# Editing a minibinder against a T9SS type A sorting domain

The surface this binder covered was a patchwork of strands and loops, with exposed hydrophobic side chains and backbone groups among charged residues. It belonged to a T9SS type A sorting domain-containing protein from the Bacteroidota/Chlorobiota group.

Target sequence: MTACDSQQQQDEFVSSASDTPSGFVRTDSNGAIVDDDKDDWRIAPIYGGKVRLDPPYPNPATVDFVTIPVTILEFNSIQGGLSLRARDASGNLRTLDDILDSSDPGAYIFRFSPALLARTGLIRLFIFDRLGELVSYGDLMVE

Starting minibinder, 91 residues: SLERRLRALFKRLDRELLEFIEEMLREAKGFPFPRVRFRLLVEVIEIVLANPDATAEQLRRALKRVQRNARERVASFERERRERERRERGQ

In silico complex, binder last:
Amino acid sequence: MTACDSQQQQDEFVSSASDTPSGFVRTDSNGAIVDDDKDDWRIAPIYGGKVRLDPPYPNPATVDFVTIPVTILEFNSIQGGLSLRARDASGNLRTLDDILDSSDPGAYIFRFSPALLARTGLIRLFIFDRLGELVSYGDLMVE
Amino acid sequence: SLERRLRALFKRLDRELLEFIEEMLREAKGFPFPRVRFRLLVEVIEIVLANPDATAEQLRRALKRVQRNARERVASFERERRERERRERGQ
Repeated sequence: MTACDSQQQQDEFVSSASDTPSGFVRTDSNGAIVDDDKDDWRIAPIYGGKVRLDPPYPNPATVDFVTIPVTILEFNSIQGGLSLRARDASGNLRTLDDILDSSDPGAYIFRFSPALLARTGLIRLFIFDRLGELVSYGDLMVE
Repeated sequence: SLERRLRALFKRLDRELLEFIEEMLREAKGFPFPRVRFRLLVEVIEIVLANPDATAEQLRRALKRVQRNARERVASFERERRERERRERGQ
């Protein structure tokens, strides 16, 4: 077996992010996982060991803010920040929240109102680095 | 094996940094939300393990961010609890 490099694994991860959403990690308002989905909110191969995410909560989301905890593990592993985005009805990516200073390890959060999504149902969210590289993706159920 | 690795890790740490970590964990024992406490512990361990070459000052700076975030989570959850209780009393 030819060893795949991290970029090949990354390309496959990016391709999978275009798949149709089929489930989500159900969480309560304190972030406890009620029903897991192993395919959601995984870290991209090129960021393995450098970033950890917890699933968004609450999920399903209603009217309160949704929180996505992000832990950055290594110094200088995410320079320039992270962006949480979702596609609007026209298919264009819209920014829901940014983490602008992420060069140090530590605990960070994304926090946004589900109202920004302007629709209900199962919606795929994406996290990108400053260079546009995909860091993670997963699904939010908006009710 | 995780316990053995953690003990080895802590033995390598600067004494002042170790005291800071112990104070963080002591404060966290007082948090009314066990999951915030557990998350803080995991974050401390992961950050120290991920940066074996970092100076004590670098690690202290990063861990202060962990501490601040944990405090903010507690404050946020306490505000939500108080608001829910106020609505239940008909305010």

The binder faced the target with its second and third helices and the loop between them. Each mutant was compared with the working design, the best one up to that point. Nothing here was measured; every structure and outcome was computed.

## Arg39 to Tyr and Arg65 to Leu

With these two edits applied, binding was predicted to go down. Arg39, in helix 2, had formed a salt bridge with target Asp54, while Arg65, in helix 3, had rested on target Gly106 and Tyr108 and hydrogen-bonded to the latter. The mutant could not be placed reliably, and neither edit could be blamed alone.

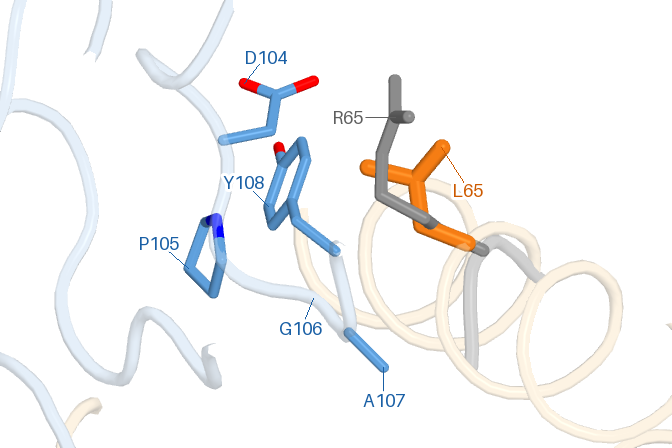
Arg65 to Leu near target Gly106 and Tyr108, with the old side chain gray, the new one orange and target residues blue. The close-ups each come from a single predicted structure, whose polar contacts are dashed; the text counts only contacts that most of the models share.

## Met24 to Arg and Arg35 to Ile

This pair decreased the binder's predicted affinity. Met24, in helix 1, had no stable target contact, but Arg35, in helix 2, had touched target Ala32 and hydrogen-bonded to the backbone of Gly31. An isoleucine side chain cannot make that bond, though the mutant's uncertain pose left the cause open.

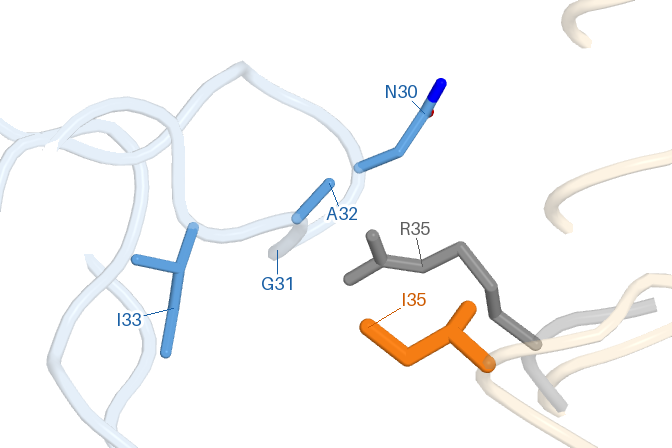
Arg35 to Ile beside target Gly31 and Ala32.

## Asn51 to Ile

Modeling suggested that this edit greatly loosened binding. From the binder's loop, Asn51 had hydrogen-bonded to the backbone of target Leu73 and Phe75 and leaned on Phe75. No dependable pose emerged, but isoleucine lacks the amide that bonds so readily to exposed backbone, a likely reason for the loss.

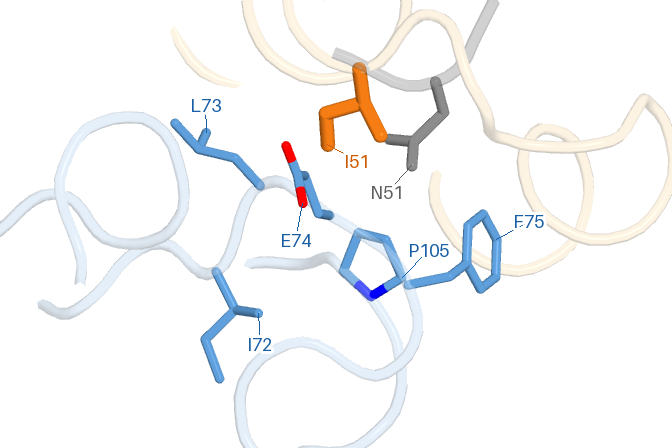
Asn51 to Ile, overlaid on the earlier pose, near target Leu73 and Phe75.

## Arg39 to Leu and Asn51 to Phe

The predicted outcome was a large loss of binding. Hydrophobic side chains replaced both the salt bridge partner of target Asp54 and the amide that held the target's backbone. Either could have mattered, and the new contacts could not be established.

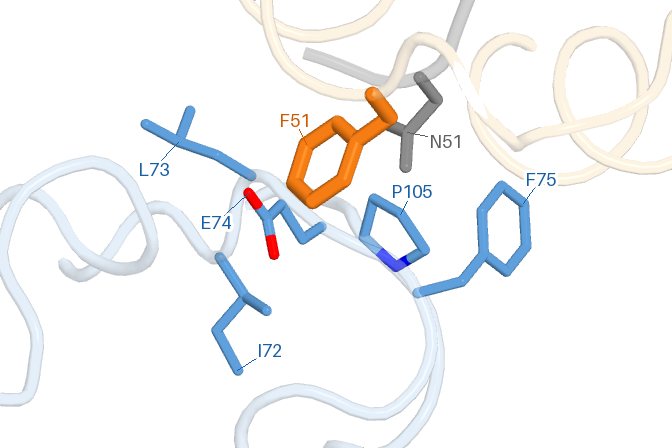
Asn51 to Phe, overlaid on the earlier pose, near target Leu73 and Phe75.

## Arg35 to Gln

With glutamine here, binding was expected to stay flat. Gln35 only grazed target Asn30, giving up arginine's contacts with Gly31 and Ala32. Those contacts apparently contributed little.

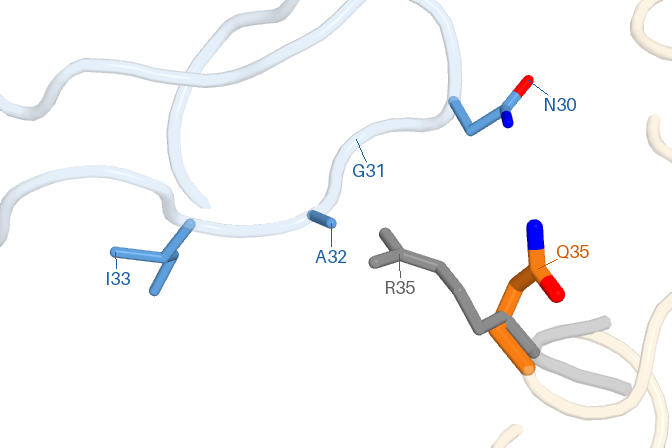
Arg35 to Gln beside target Asn30, Gly31 and Ala32.

## Ile47 to Leu and Asn51 to His

These edits sharply decreased computed affinity. Ile47, in helix 2, had sat against target Pro105, and the mutant had no trustworthy placement. Histidine can form hydrogen bonds, so asparagine's size and geometry may have mattered too, although Leu47 could have shared the blame.

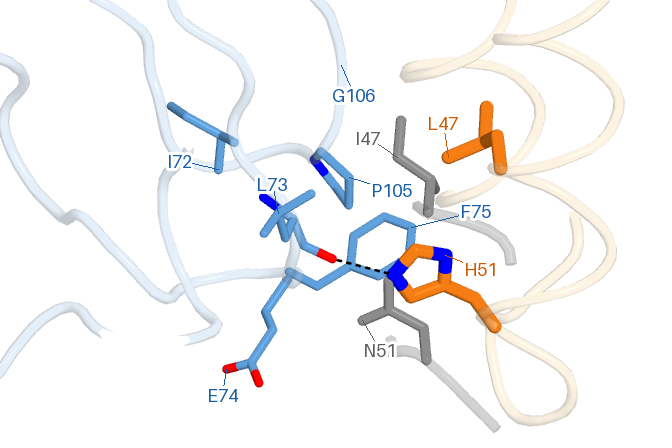
Ile47 to Leu and Asn51 to His near target Leu73, Phe75 and Pro105.

## Arg73 to Leu and Ser76 to Glu

The modeled complex suggested that these helix 3 edits tightened binding. Ser76 had lacked a steady partner, whereas the longer, negatively charged Glu76 formed a salt bridge with target Arg111. Binder position 73 merely went from brushing target Pro69 to brushing Tyr57.

The bridge was the more visible explanation, but the edits were never tested apart. Both were carried into the working design.

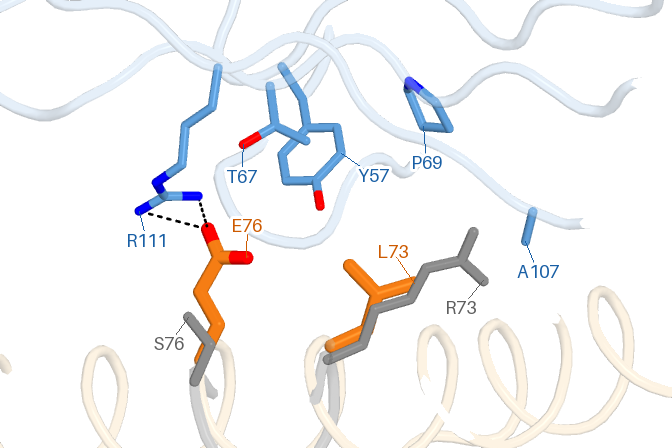
Arg73 to Leu and Ser76 to Glu near target Tyr57, Pro69 and Arg111.

## Gln58 to Glu

The computed outcome was a loss of binding. Both side chains lay against target Phe75 from helix 3, so the contacts did not explain it. A negative charge may have suited that aromatic neighbor less well than a neutral amide.

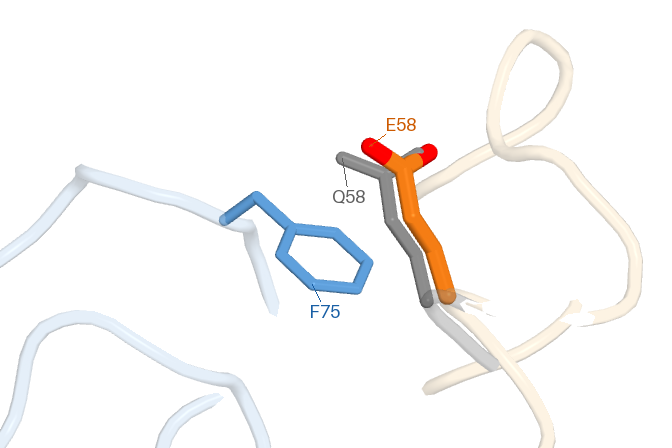
Gln58 to Glu beside target Phe75.

## Arg39 to Glu and Glu43 to Leu

With both edits made, predicted binding stayed about level. Glu39 lost the bridge to target Asp54, and Leu43 traded a hydrogen bond to target Thr71 for packing on Ala107.

Elsewhere, binder Ala62 reached target Phe75 and binder Asn69 bonded to the backbone of Ala107, while binder Arg35, Glu46 and Arg65 each lost some packing. Gains may have offset losses, and the pair was not kept.

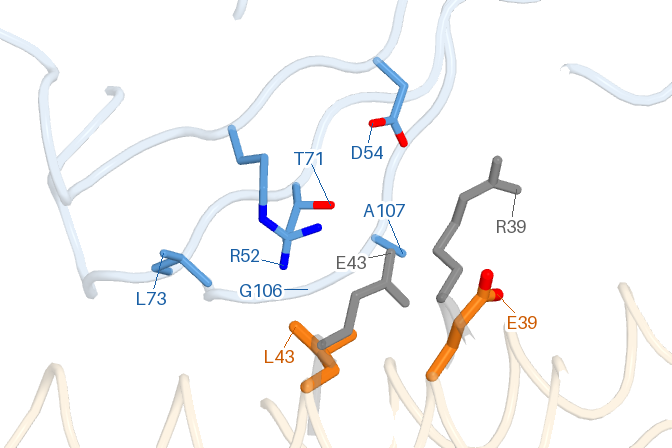
Arg39 to Glu and Glu43 to Leu near target Asp54, Thr71 and Ala107.

## Arg26 to Glu

This charge reversal did not appreciably alter predicted affinity. The position lay in helix 1, where neither side chain made lasting contact with the target.

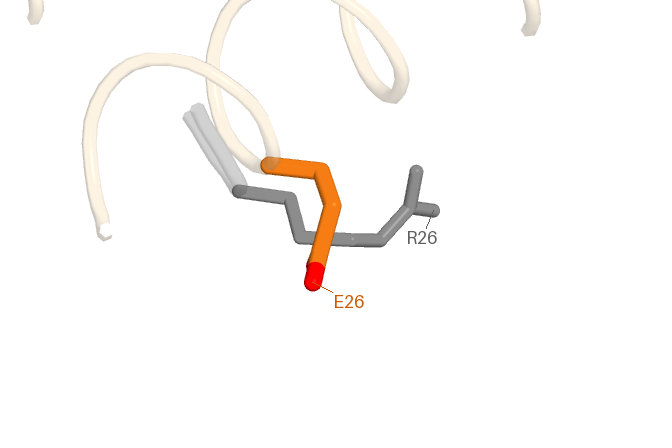
Arg26 to Glu, with no target residue close enough to draw.

## Arg39 to His

The model suggested that histidine loosened binding. Arginine's salt bridge to target Asp54 gave way to faint contact with Arg52 and Asp54. Histidine is shorter and mostly uncharged, so this single edit implied that the bridge was useful when nothing made up for it.

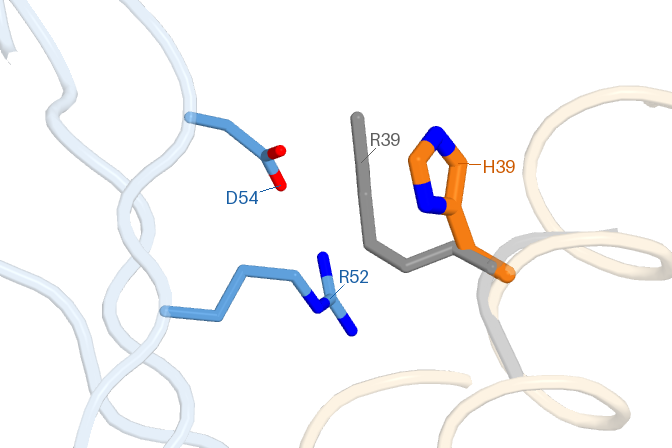
Arg39 to His beside target Arg52 and Asp54.

## Ala50 to Lys and Ala54 to Glu

The result was a predicted loss of binding. Lys50, in helix 2, kept alanine's contact with target Leu73, reached Gly49 and Glu74, and hydrogen-bonded to the Gly49 backbone. In the binder's loop, Glu54 still touched target Phe75.

Binder Arg65 gained a salt bridge with target Asp104 but lost its Gly106 packing and Tyr108 hydrogen bond, and binder Glu46 stopped packing against target Arg52. The larger side chains may have disturbed the wider fit.

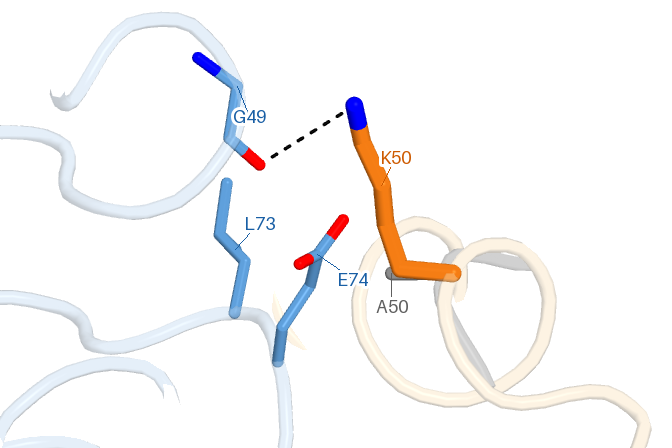
Ala50 to Lys near target Gly49, Leu73 and Glu74.

## Arg35 to Glu and Arg39 to Ser

With both arginines replaced, binding was predicted to fall. Glu35 only skimmed target Asn30 and Ala32, where arginine had rested on Ala32, and Ser39 scarcely reached target Asp54. The earlier single edits made the lost salt bridge the likelier cause.

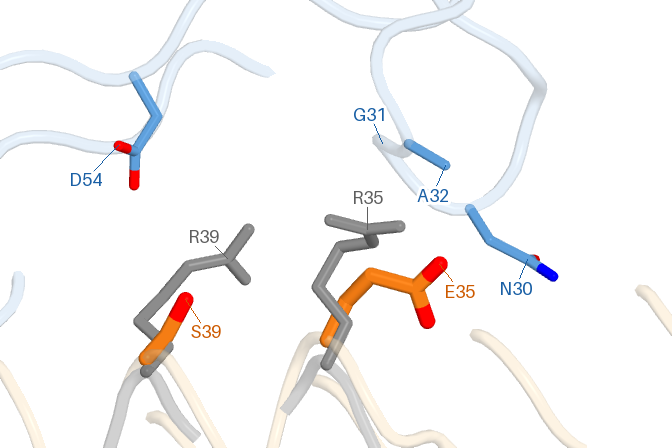
Arg35 to Glu and Arg39 to Ser near target Asn30, Ala32 and Asp54.

## Asn69 to Val

This helix 3 edit greatly increased predicted affinity and joined the working design. Both residues packed against target Ala107, so no new partner explained the gain. Plausibly, nonpolar valine matched alanine's methyl group better than an amide, which must give up bonds to water when buried.

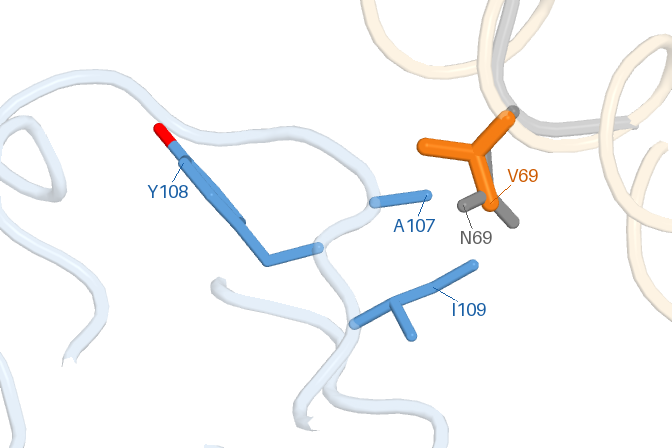
Asn69 to Val near target Ala107, Tyr108 and Ile109.

## Ala62 to Ser

The modeled complex suggested essentially unchanged binding. Ser62, in helix 3, kept alanine's packing on target Pro105 and added a hydrogen bond to its backbone, while binder Arg61 lost packing on target Asp104. The new bond may only have repaid the cost of taking a hydroxyl out of water, and alanine stayed.

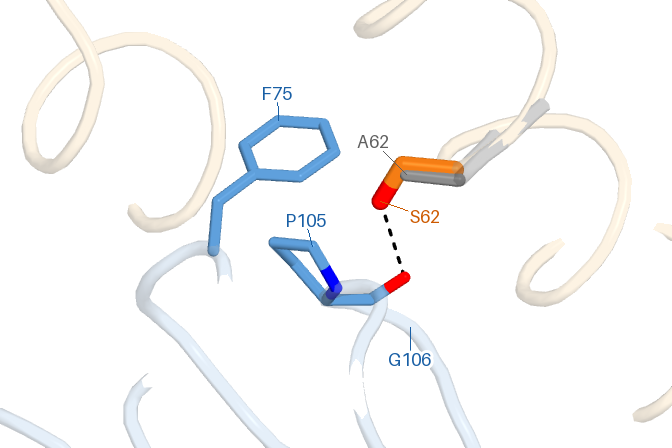
Ala62 to Ser near target Phe75, Pro105 and Gly106.

## Arg39 to Ser and Val42 to Leu

The outcome of these helix 2 edits was weaker computed binding. Leu42 settled against target Arg52, which valine had hardly reached. However, Ser39 lost the bridge to target Asp54, and binder Ile47 slipped off target Leu73. The added packing apparently did not compensate.

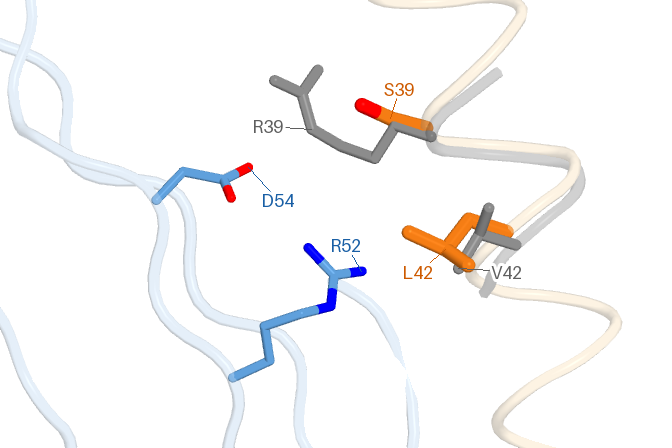
Arg39 to Ser and Val42 to Leu beside target Arg52 and Asp54.

## Glu43 to Ala

With alanine substituted, binding was predicted to hold steady. Glu43 had packed on and hydrogen-bonded to target Thr71, whereas Ala43 only brushed Thr71 and Arg52. Binder Arg61 also lost packing on target Asp104. These contacts seemed dispensable, but the edit was not adopted.

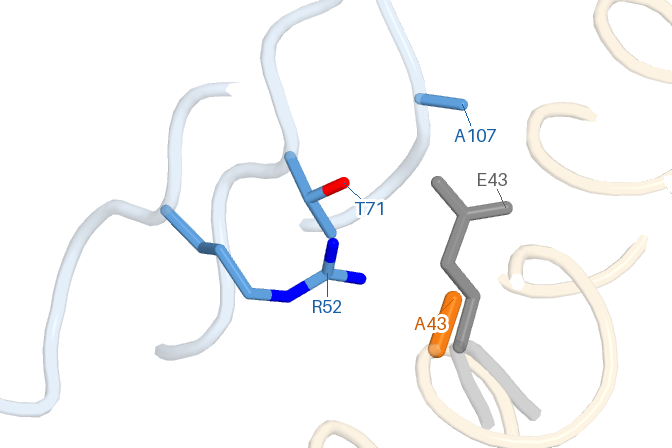
Glu43 to Ala near target Arg52, Thr71 and Ala107.

## Arg4 to Glu

This edit left expected affinity about the same. Neither residue engaged the target from helix 1, and the working design kept its arginine.

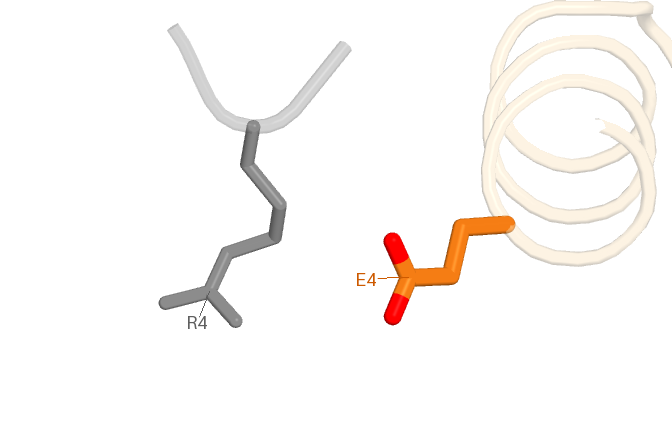
Arg4 to Glu, with the old binder overlaid on the new pose and no target residue close enough to draw.

## The final design

The best design carried Asn69 to Val, Arg73 to Leu and Ser76 to Glu. It was predicted to bind far better than the start, with a confidently modeled interface.

Final sequence: SLERRLRALFKRLDRELLEFIEEMLREAKGFPFPRVRFRLLVEVIEIVLANPDATAEQLRRALKRVQRVARELVAEFERERRERERRERGQ

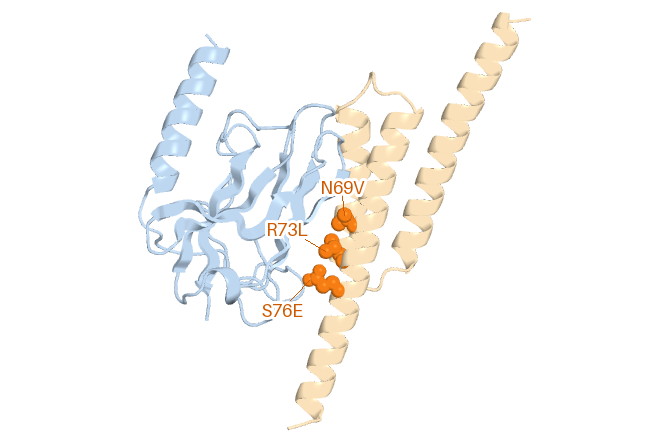
The final complex, with the target pale blue, the binder pale orange and side chains that differ from the start as orange spheres.

## What this target wants

The predictions favored asparagine at binder position 51, bonded to the backbone of target Leu73 and Phe75; every mutant that replaced it fared far worse. They also favored a compact hydrophobic residue, valine, at 69 against target Ala107, and glutamate at 76 facing target Arg111, tested only alongside leucine at 73.

Arginine was preferred at binder position 39, opposite target Asp54, and its removal was tolerated only when Glu39 came with Leu43. Near target Leu73 and Phe75, the models favored neutral Gln58 and the small Ala50 and Ala54 pair, arguing against added charge there.

Binder positions 4, 26, 35, 43 and 62 tolerated the single edits tried. Extra hydrogen bonds did not guarantee better predicted binding, and the largest gain came from changing the chemistry of an existing contact.